Student: The target is a DUF1272 domain-containing protein: MLEMRPDCERCGRDLPADKHGAFICSFECTFCADCADKLEERCPNCGGDLLDRPMREGPALAKFPASTERRHPGARG

The starting antibody Fv is: VH: EVQLVQSGGGLVKPGGSLRLSCAASGITFDGYLVSWVRQAPGKGLEWVSVIIKDDVIHYADSVKGRFTISRDNSKNTLYLQMNSLRAEDTAVYYCAREDDSSRKGDAFGYWGQGTLVTVSS VL: DIQMTQSPSSLSASVGDRVTITCRASQSVVHFLNWYQQKPGKAPKLLIYAASSLQSGVPSRFSGSGSETEFTLTISSLHPDDFATYYCQQTFLIPSLTFGQGTKVEIK

Co-folded model of the target and the binder:
Amino acid sequence: MLEMRPDCERCGRDLPADKHGAFICSFECTFCADCADKLEERCPNCGGDLLDRPMREGPALAKFPASTERRHPGARG
Amino acid sequence: EVQLVQSGGGLVKPGGSLRLSCAASGITFDGYLVSWVRQAPGKGLEWVSVIIKDDVIHYADSVKGRFTISRDNSKNTLYLQMNSLRAEDTAVYYCAREDDSSRKGDAFGYWGQGTLVTVSS
Amino acid sequence: DIQMTQSPSSLSASVGDRVTITCRASQSVVHFLNWYQQKPGKAPKLLIYAASSLQSGVPSRFSGSGSETEFTLTISSLHPDDFATYYCQQTFLIPSLTFGQGTKVEIK
């Protein structure tokens, strides 16, 4: 199942699962649109593509909620 | 012509407050990463605070809870409110903005002239 | 946070010398490494961005190289205008836009 991660790994911006604008690699490293652009759509961890993350919303999101584990190193806790 | 013009520095006693201003012309602060960077006498550059796009704000641990960064987009002006000042806050304070191109990865292409803040008994 | 360590802290050189300054990051910053020049009483000036790209208006005697954790600024032939302090900065991990401690280049 695609893990809907809550934040950008570069800048820490919130990336809600029910909004577009998150970009992911094949290992689900997650970046906001601005950071993905600055990375030239290449994942710094695996070297693969960064592509638009599909949204999860409504009943699907309620049944299968997003991860709350923040990935940005500077995020609180 | 691009200019970042700073004001508001000076001498203040420990525990006091100052507000620094940085007015931009020829470029805009709205929509860009903007930062305050300080330099203690004879020392290196230290980032202090940043506003990221969409007004996400962060502080260096050394100033968190005491300093407040803000931006007034209608005046194209960046501010740093400094409260509970300490001797170790003595420095020249620079405002800076990221360069225009996303390919420059938030490199600071634009700098103010610097404002001296001295905290002394 | 990512620590940036420059070496040397200072050096003495003559006009015409080749100068090399190294910057090491405590973890990978990919190519998000910038170099600045600062003269006394002046704001820093961007020289190199993205590890190796020359900022507009900067002389071609300045060059940058490296990636990930180790980076080098080179001045191929020093000019009198190049006696200054040089700082590296990482901008990969935001918000802690960390600078190296600086390298002062002095006249011999």

Tutor: All structures and binding effects discussed here are computed predictions, not measurements.

Student: Numbering runs sequentially along each chain, with HC for heavy and LC for light. What does the first trial, LC p.Ile94Leu, do?

Tutor: Computed binding stays about level. Like isoleucine, leucine rests against target Arg10 and Cys11 and makes backbone hydrogen bonds to target Arg10 and His72. The starting design remains the reference, our best so far.

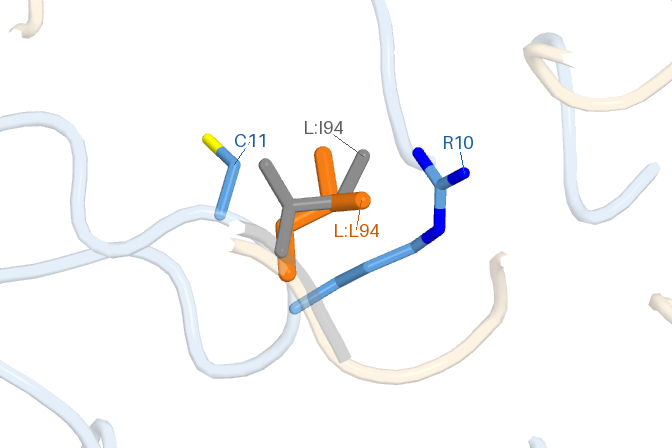
LC p.Ile94Leu beside target Arg10 and Cys11, with the old side chain gray, the new one orange and target residues blue. The close-ups each come from a single predicted structure, whose polar contacts are dashed; the text follows the consensus of the predictions, so the two can differ.

Student: And HC p.Asp106Tyr?

Tutor: It is a far poorer predicted binder. This CDR-H3 aspartate forms salt bridges with target Arg10 and Lys38, which a bulky, neutral tyrosine cannot do. That is the likely cause, though the variant cannot be placed reliably.

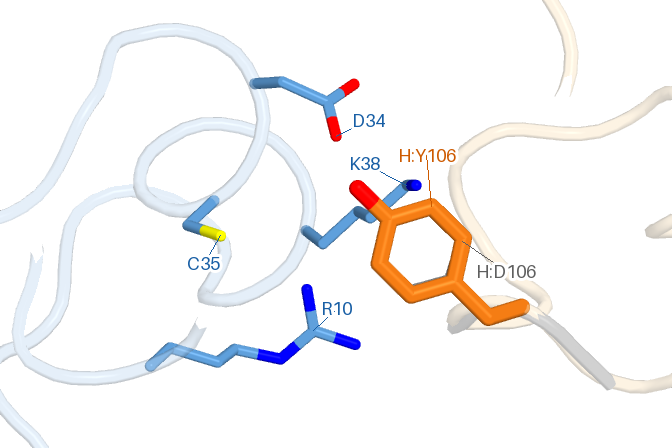
HC p.Asp106Tyr laid onto the earlier pose, with target Arg10, Asp34, Cys35 and Lys38.

Student: What about HC p.Asp54Ser with HC p.Asp106Glu?

Tutor: The pair is predicted to impair binding, and its pose is uncertain. Serine removes the CDR-H2 charge that pairs with target Arg13, while glutamate keeps its charge on a longer side chain. Either could be responsible.

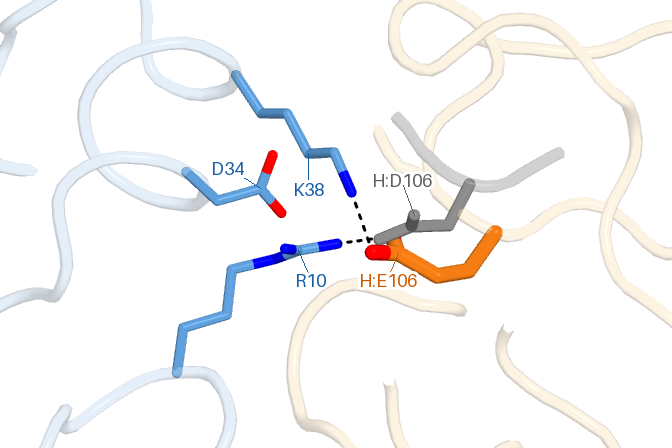
HC p.Asp106Glu with target Arg10, Asp34 and Lys38.

Student: How do HC p.Ile52Met and LC p.Phe92Tyr fare?

Tutor: Computed binding goes up, making this the reference. The methionine only grazes target Cys11, as isoleucine does. In CDR-L3, tyrosine keeps the backbone hydrogen bond to target Arg10 and the contact with target Pro44, and adds packing against that arginine. This trial cannot divide the credit.

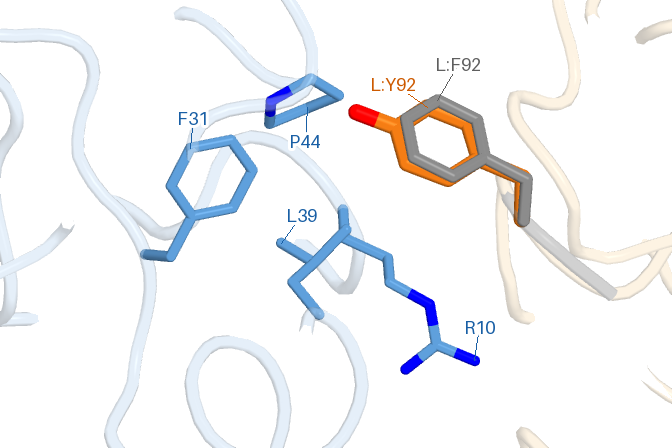
LC p.Phe92Tyr with target Arg10, Phe31, Leu39 and Pro44.

Student: What follows from LC p.Thr91Val plus LC p.Leu93Val?

Tutor: The variant is predicted to bind far worse. LC Val91 keeps the backbone bond to target Arg10, but where LC Leu93 lies against target His72 and Pro73, the shorter valine only brushes target Arg10 and Pro73. HC Lys53 also ends up near the like charge of target Lys38. Lost packing plausibly contributes.

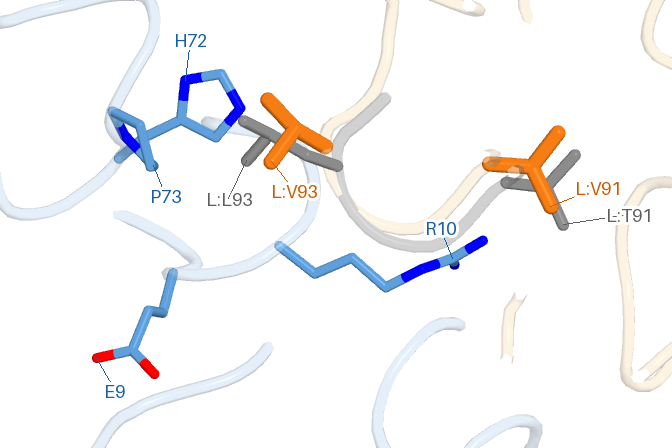
LC p.Leu93Val and LC p.Thr91Val with target Glu9, Arg10, His72 and Pro73.

Student: And LC p.Pro95Gly?

Tutor: It outperforms the reference in silico and replaces it. Both residues merely skim target His72, so the gain looks indirect. HC Met52 now packs against target Cys11, HC His58 hydrogen-bonds to that cysteine's backbone, and HC Arg103 pairs with target Asp34. Glycine's flexibility may let the interface settle more closely.

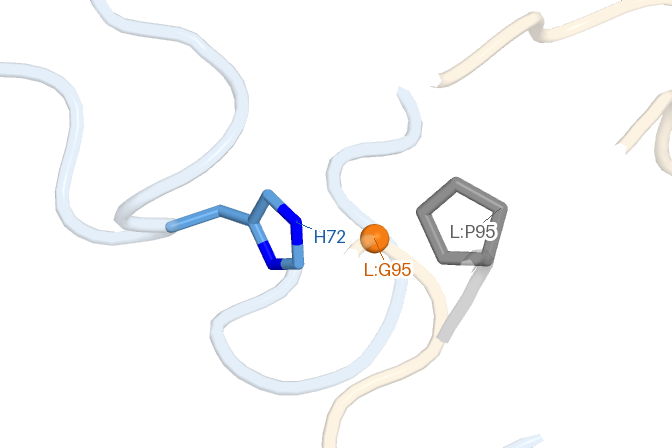
LC p.Pro95Gly with target His72.

Student: What happens with HC p.His58Trp and LC p.Leu93Asp?

Tutor: Computed binding goes down. Tryptophan trades the bond to target Cys11 for packing along the target's tail at His72, Gly74, Ala75 and Arg76. Aspartate replaces leucine's packing with a hydrogen bond to target His72, and HC Arg103 loses its salt bridge. Losing the leucine may outweigh anything the ring adds.

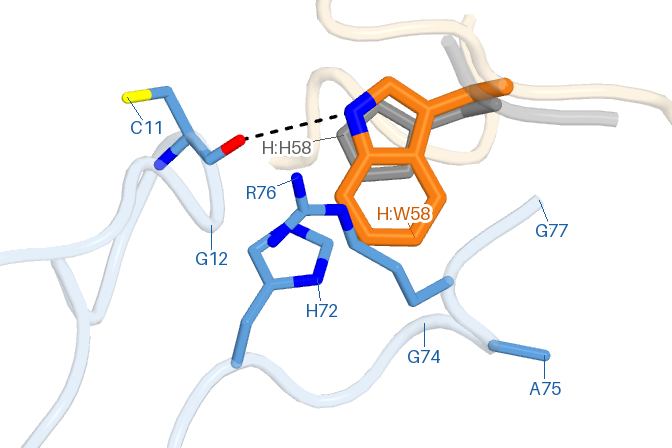
HC p.His58Trp with target Cys11, Gly12, His72 and Gly74 through Gly77.

Student: How about HC p.Lys53Asn with HC p.Asp106Thr?

Tutor: This is a poorer predicted binder. Asparagine gives up the salt bridge to target Asp34, and threonine offers only a hydrogen bond to target Arg10 in place of aspartate's salt bridges. HC Asp55 takes over target Arg13 from HC Asp54, but the net loss of charge pairing probably hurts.

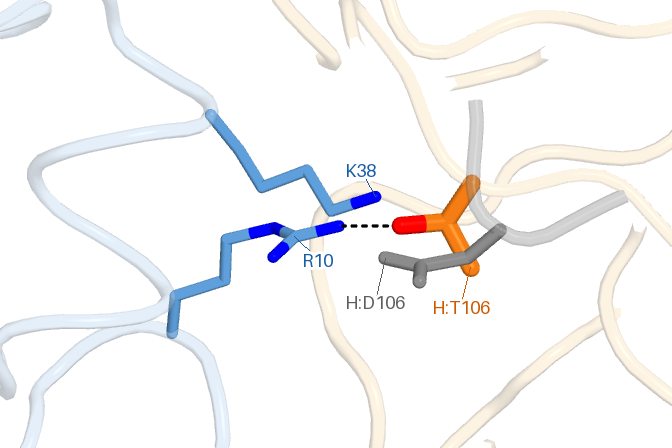
HC p.Asp106Thr with target Arg10 and Lys38.

Student: What does the reversal LC p.Tyr92Phe show?

Tutor: Predicted binding hardly moves, and the reference keeps tyrosine. Phenylalanine holds the same contacts with target Arg10 and Pro44, although LC Val30 slips off target Leu39. The hydroxyl seems dispensable, hinting that HC Met52 matters more in their joint gain.

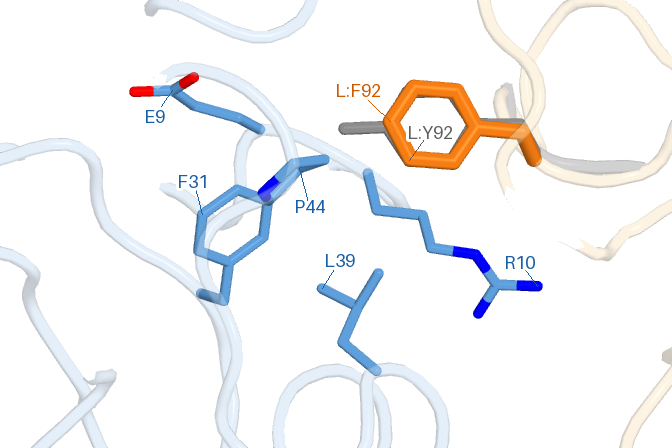
LC p.Tyr92Phe with target Glu9, Arg10, Phe31, Leu39 and Pro44.

Student: And HC p.His58Leu together with LC p.Phe32Glu?

Tutor: Computed binding drops sharply, with no dependable pose. In the reference, the CDR-L1 phenylalanine lies against target Arg10, Lys38 and Leu39. Glutamate might seem suited to those positive charges, but their long hydrocarbon stems may prefer a ring. Leucine also cannot make histidine's bond to target Cys11, so the cause is unresolved.

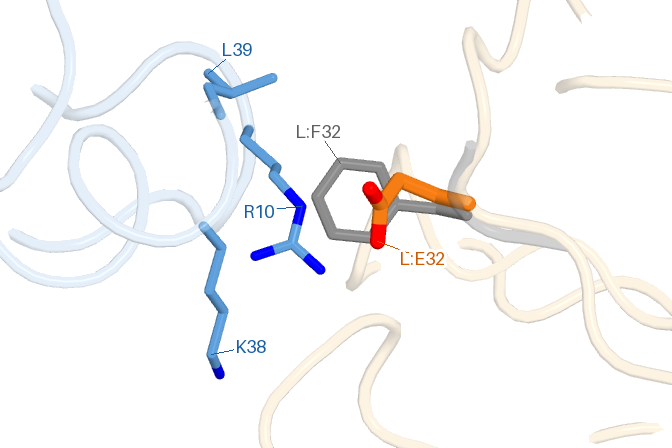
LC p.Phe32Glu laid onto the earlier pose, with target Arg10, Lys38 and Leu39.

Student: What about LC p.Leu93Gly alone?

Tutor: It is predicted to impair binding severely. Packing against target His72 and Pro73 disappears, and the contacts of HC Met52 with target Cys11 and HC Arg103 with target Asp34 go too. This isolates the leucine, whose nonpolar bulk appears to steady the wider interface.

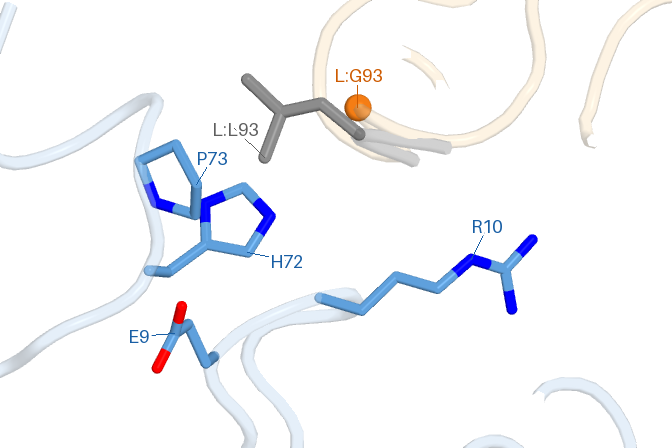
LC p.Leu93Gly with target Glu9, Arg10, His72 and Pro73.

Student: How does HC p.Asp106Ser with LC p.Tyr92Arg do?

Tutor: It underperforms badly in silico and has no trustworthy pose. Serine removes the charge partner of target Arg10 and Lys38, while arginine replaces a packing ring with a positive charge near target Arg10. Both plausibly suit this basic patch poorly.

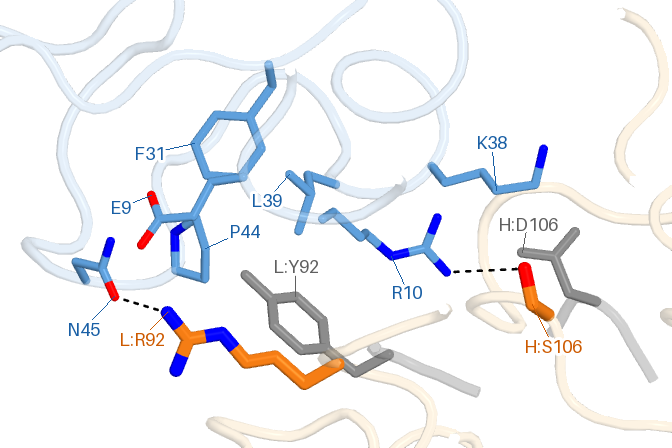
LC p.Tyr92Arg and HC p.Asp106Ser with target residues including Arg10, Lys38, Leu39 and Pro44.

Student: And LC p.His31Asn with LC p.Leu93Phe?

Tutor: That design is predicted to bind worse. Asparagine loses histidine's hydrogen bond to the backbone of target Lys38, and phenylalanine packs against target Pro73 but no longer His72. New CDR-H3 contacts, including a salt bridge from HC Glu98 to target Lys38, apparently do not compensate.

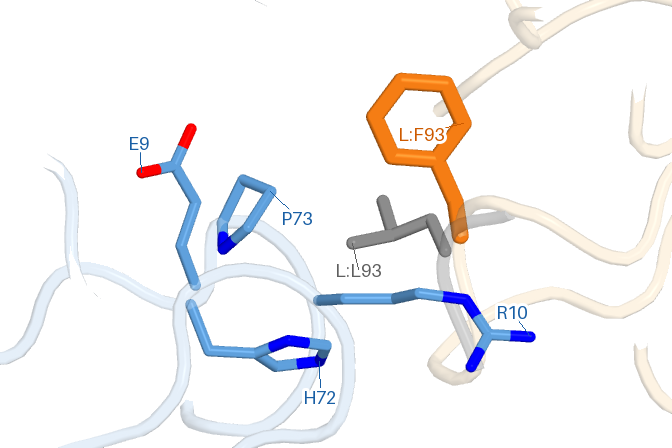
LC p.Leu93Phe with target Glu9, Arg10, His72 and Pro73.

Student: What comes of HC p.Asp54Gly plus LC p.Tyr92Phe?

Tutor: It roughly ties in silico, so the reference stands. Phenylalanine still meets target Pro44, but the salt bridges from HC Asp54 to target Arg13 and HC Lys53 to target Asp34 vanish. They seem to contribute little, which casts suspicion on HC Glu106 in the earlier trial with HC Ser54.

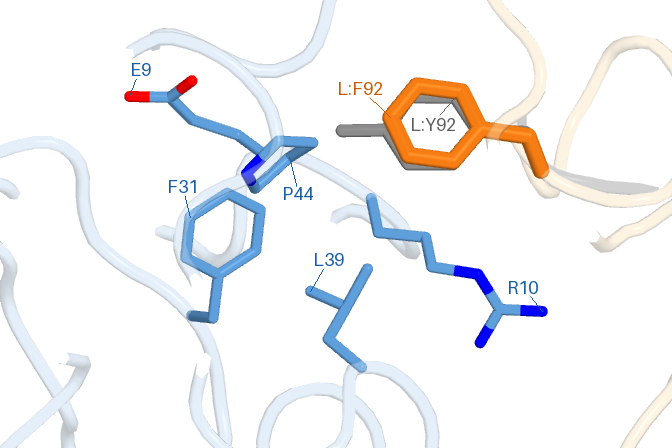
LC p.Tyr92Phe with target Glu9, Arg10, Phe31, Leu39 and Pro44.

Student: What about HC p.His58Phe with LC p.Thr91Asp?

Tutor: This is a better predicted binder and becomes the reference. Phenylalanine exchanges histidine's hydrogen bond for packing across target Cys11, Gly12, His72, Gly74, Ala75 and Arg76. The target's tail gains hydrogen bonds from its backbone at Gly77, Ala75 and Arg76 to HC Ile57, Tyr59 and Lys64 respectively, though HC Arg103 loses target Asp34. LC Asp91 keeps the backbone bond to target Arg10 and puts a negative charge nearby, so either substitution could help.

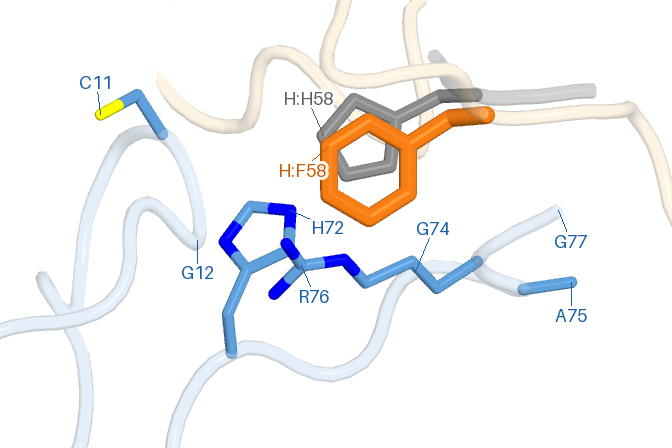
HC p.His58Phe with target Cys11, Gly12, His72 and Gly74 through Gly77.

Student: What does LC p.Leu93Gly do in this background?

Tutor: Computed binding again falls steeply. Glycine abandons target His72 and Pro73, only brushing target Arg10, and LC Gly95 loses the backbone hydrogen bond it makes to target His72 in the reference. The added tail contacts apparently cannot replace the leucine.

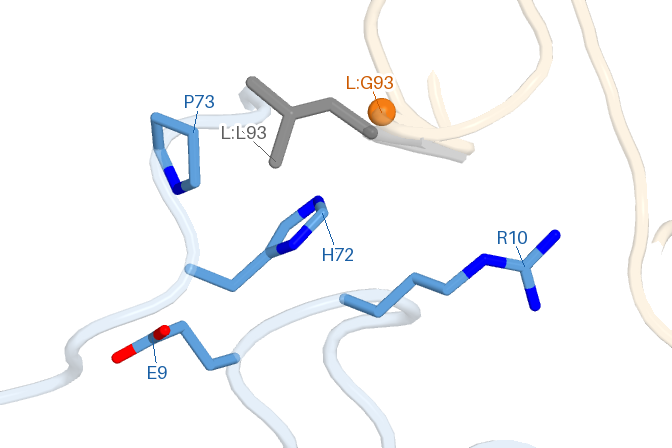
LC p.Leu93Gly with target Glu9, Arg10, His72 and Pro73.

Student: And LC p.Gly95Leu?

Tutor: It is predicted to bind much worse. Leucine packs against target His72 but loses the backbone bond to it. HC Phe58 lets go of target Ala75 and Arg76, and HC Ile57 of target Gly77. The added bulk probably displaces the tail, outweighing new CDR-H3 contacts with target Asp37 and Lys38.

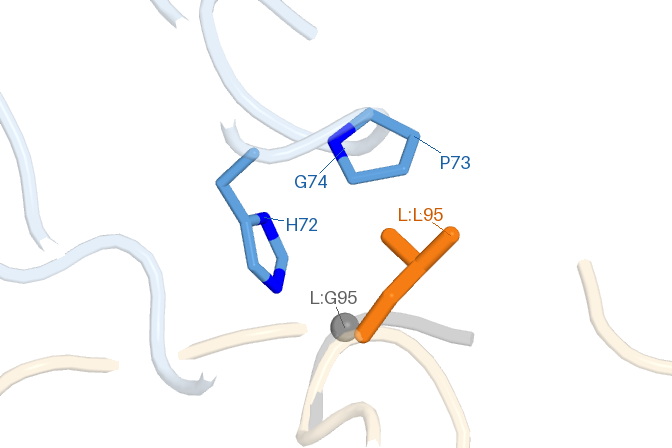
LC p.Gly95Leu with target His72, Pro73 and Gly74.

Student: How do HC p.Tyr59Phe and HC p.Gly105Ser fare?

Tutor: Computed binding is essentially unchanged, and neither is kept. Phenylalanine preserves the backbone bond with target Ala75 and the packing against target Gly77, neither needing the hydroxyl. Serine, like glycine, scarcely reaches the target. LC Asp91 gains a salt bridge to target Arg10 without evident benefit.

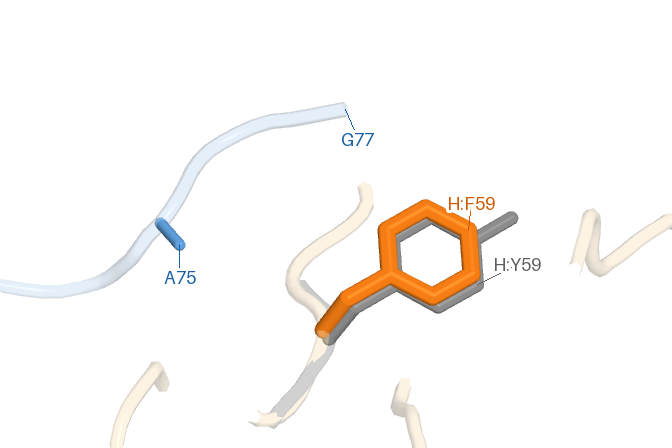
HC p.Tyr59Phe with target Ala75 and Gly77.

Student: Which design is best overall?

Tutor: The one carrying HC p.Ile52Met, HC p.His58Phe, LC p.Thr91Asp, LC p.Phe92Tyr and LC p.Pro95Gly. It has a confidently modelled interface and is predicted to bind far better than the start.

Its sequence is: VH: EVQLVQSGGGLVKPGGSLRLSCAASGITFDGYLVSWVRQAPGKGLEWVSVIMKDDVIFYADSVKGRFTISRDNSKNTLYLQMNSLRAEDTAVYYCAREDDSSRKGDAFGYWGQGTLVTVSS VL: DIQMTQSPSSLSASVGDRVTITCRASQSVVHFLNWYQQKPGKAPKLLIYAASSLQSGVPSRFSGSGSETEFTLTISSLHPDDFATYYCQQDYLIGSLTFGQGTKVEIK

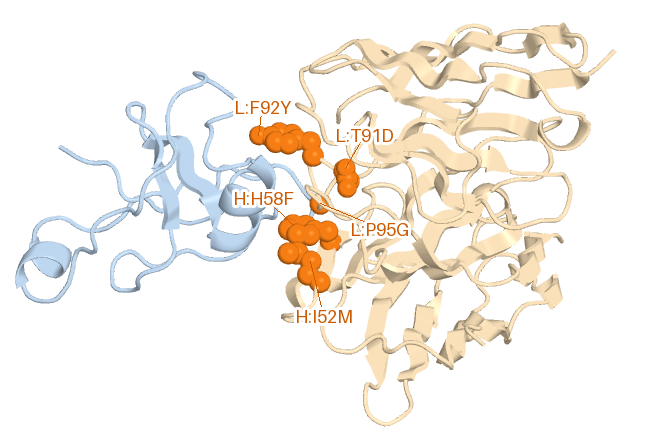
The whole final complex, with the target pale blue, the binder pale orange and side chains that differ from the start as orange spheres.

Student: So what does this target want from a binder?

Tutor: The predictions favor surrounding target Arg10 with charge and packing: aspartate at HC 106, which also pairs with target Lys38, aromatic rings at LC 32 and 92, and isoleucine or leucine at LC 94. For the target's tail, they favor leucine at LC 93 and glycine at LC 95. Phenylalanine at HC 58, aspartate at LC 91 and methionine at HC 52 are favored too, though none is tested alone.

The charge at HC 54 and the hydroxyls at LC 92 and HC 59 look optional. The predictions argue against shrinking LC Leu93 or adding bulk at LC 95 and, largely from paired substitutions, against replacing HC Asp106 or swapping the rings around target Arg10 for charged side chains.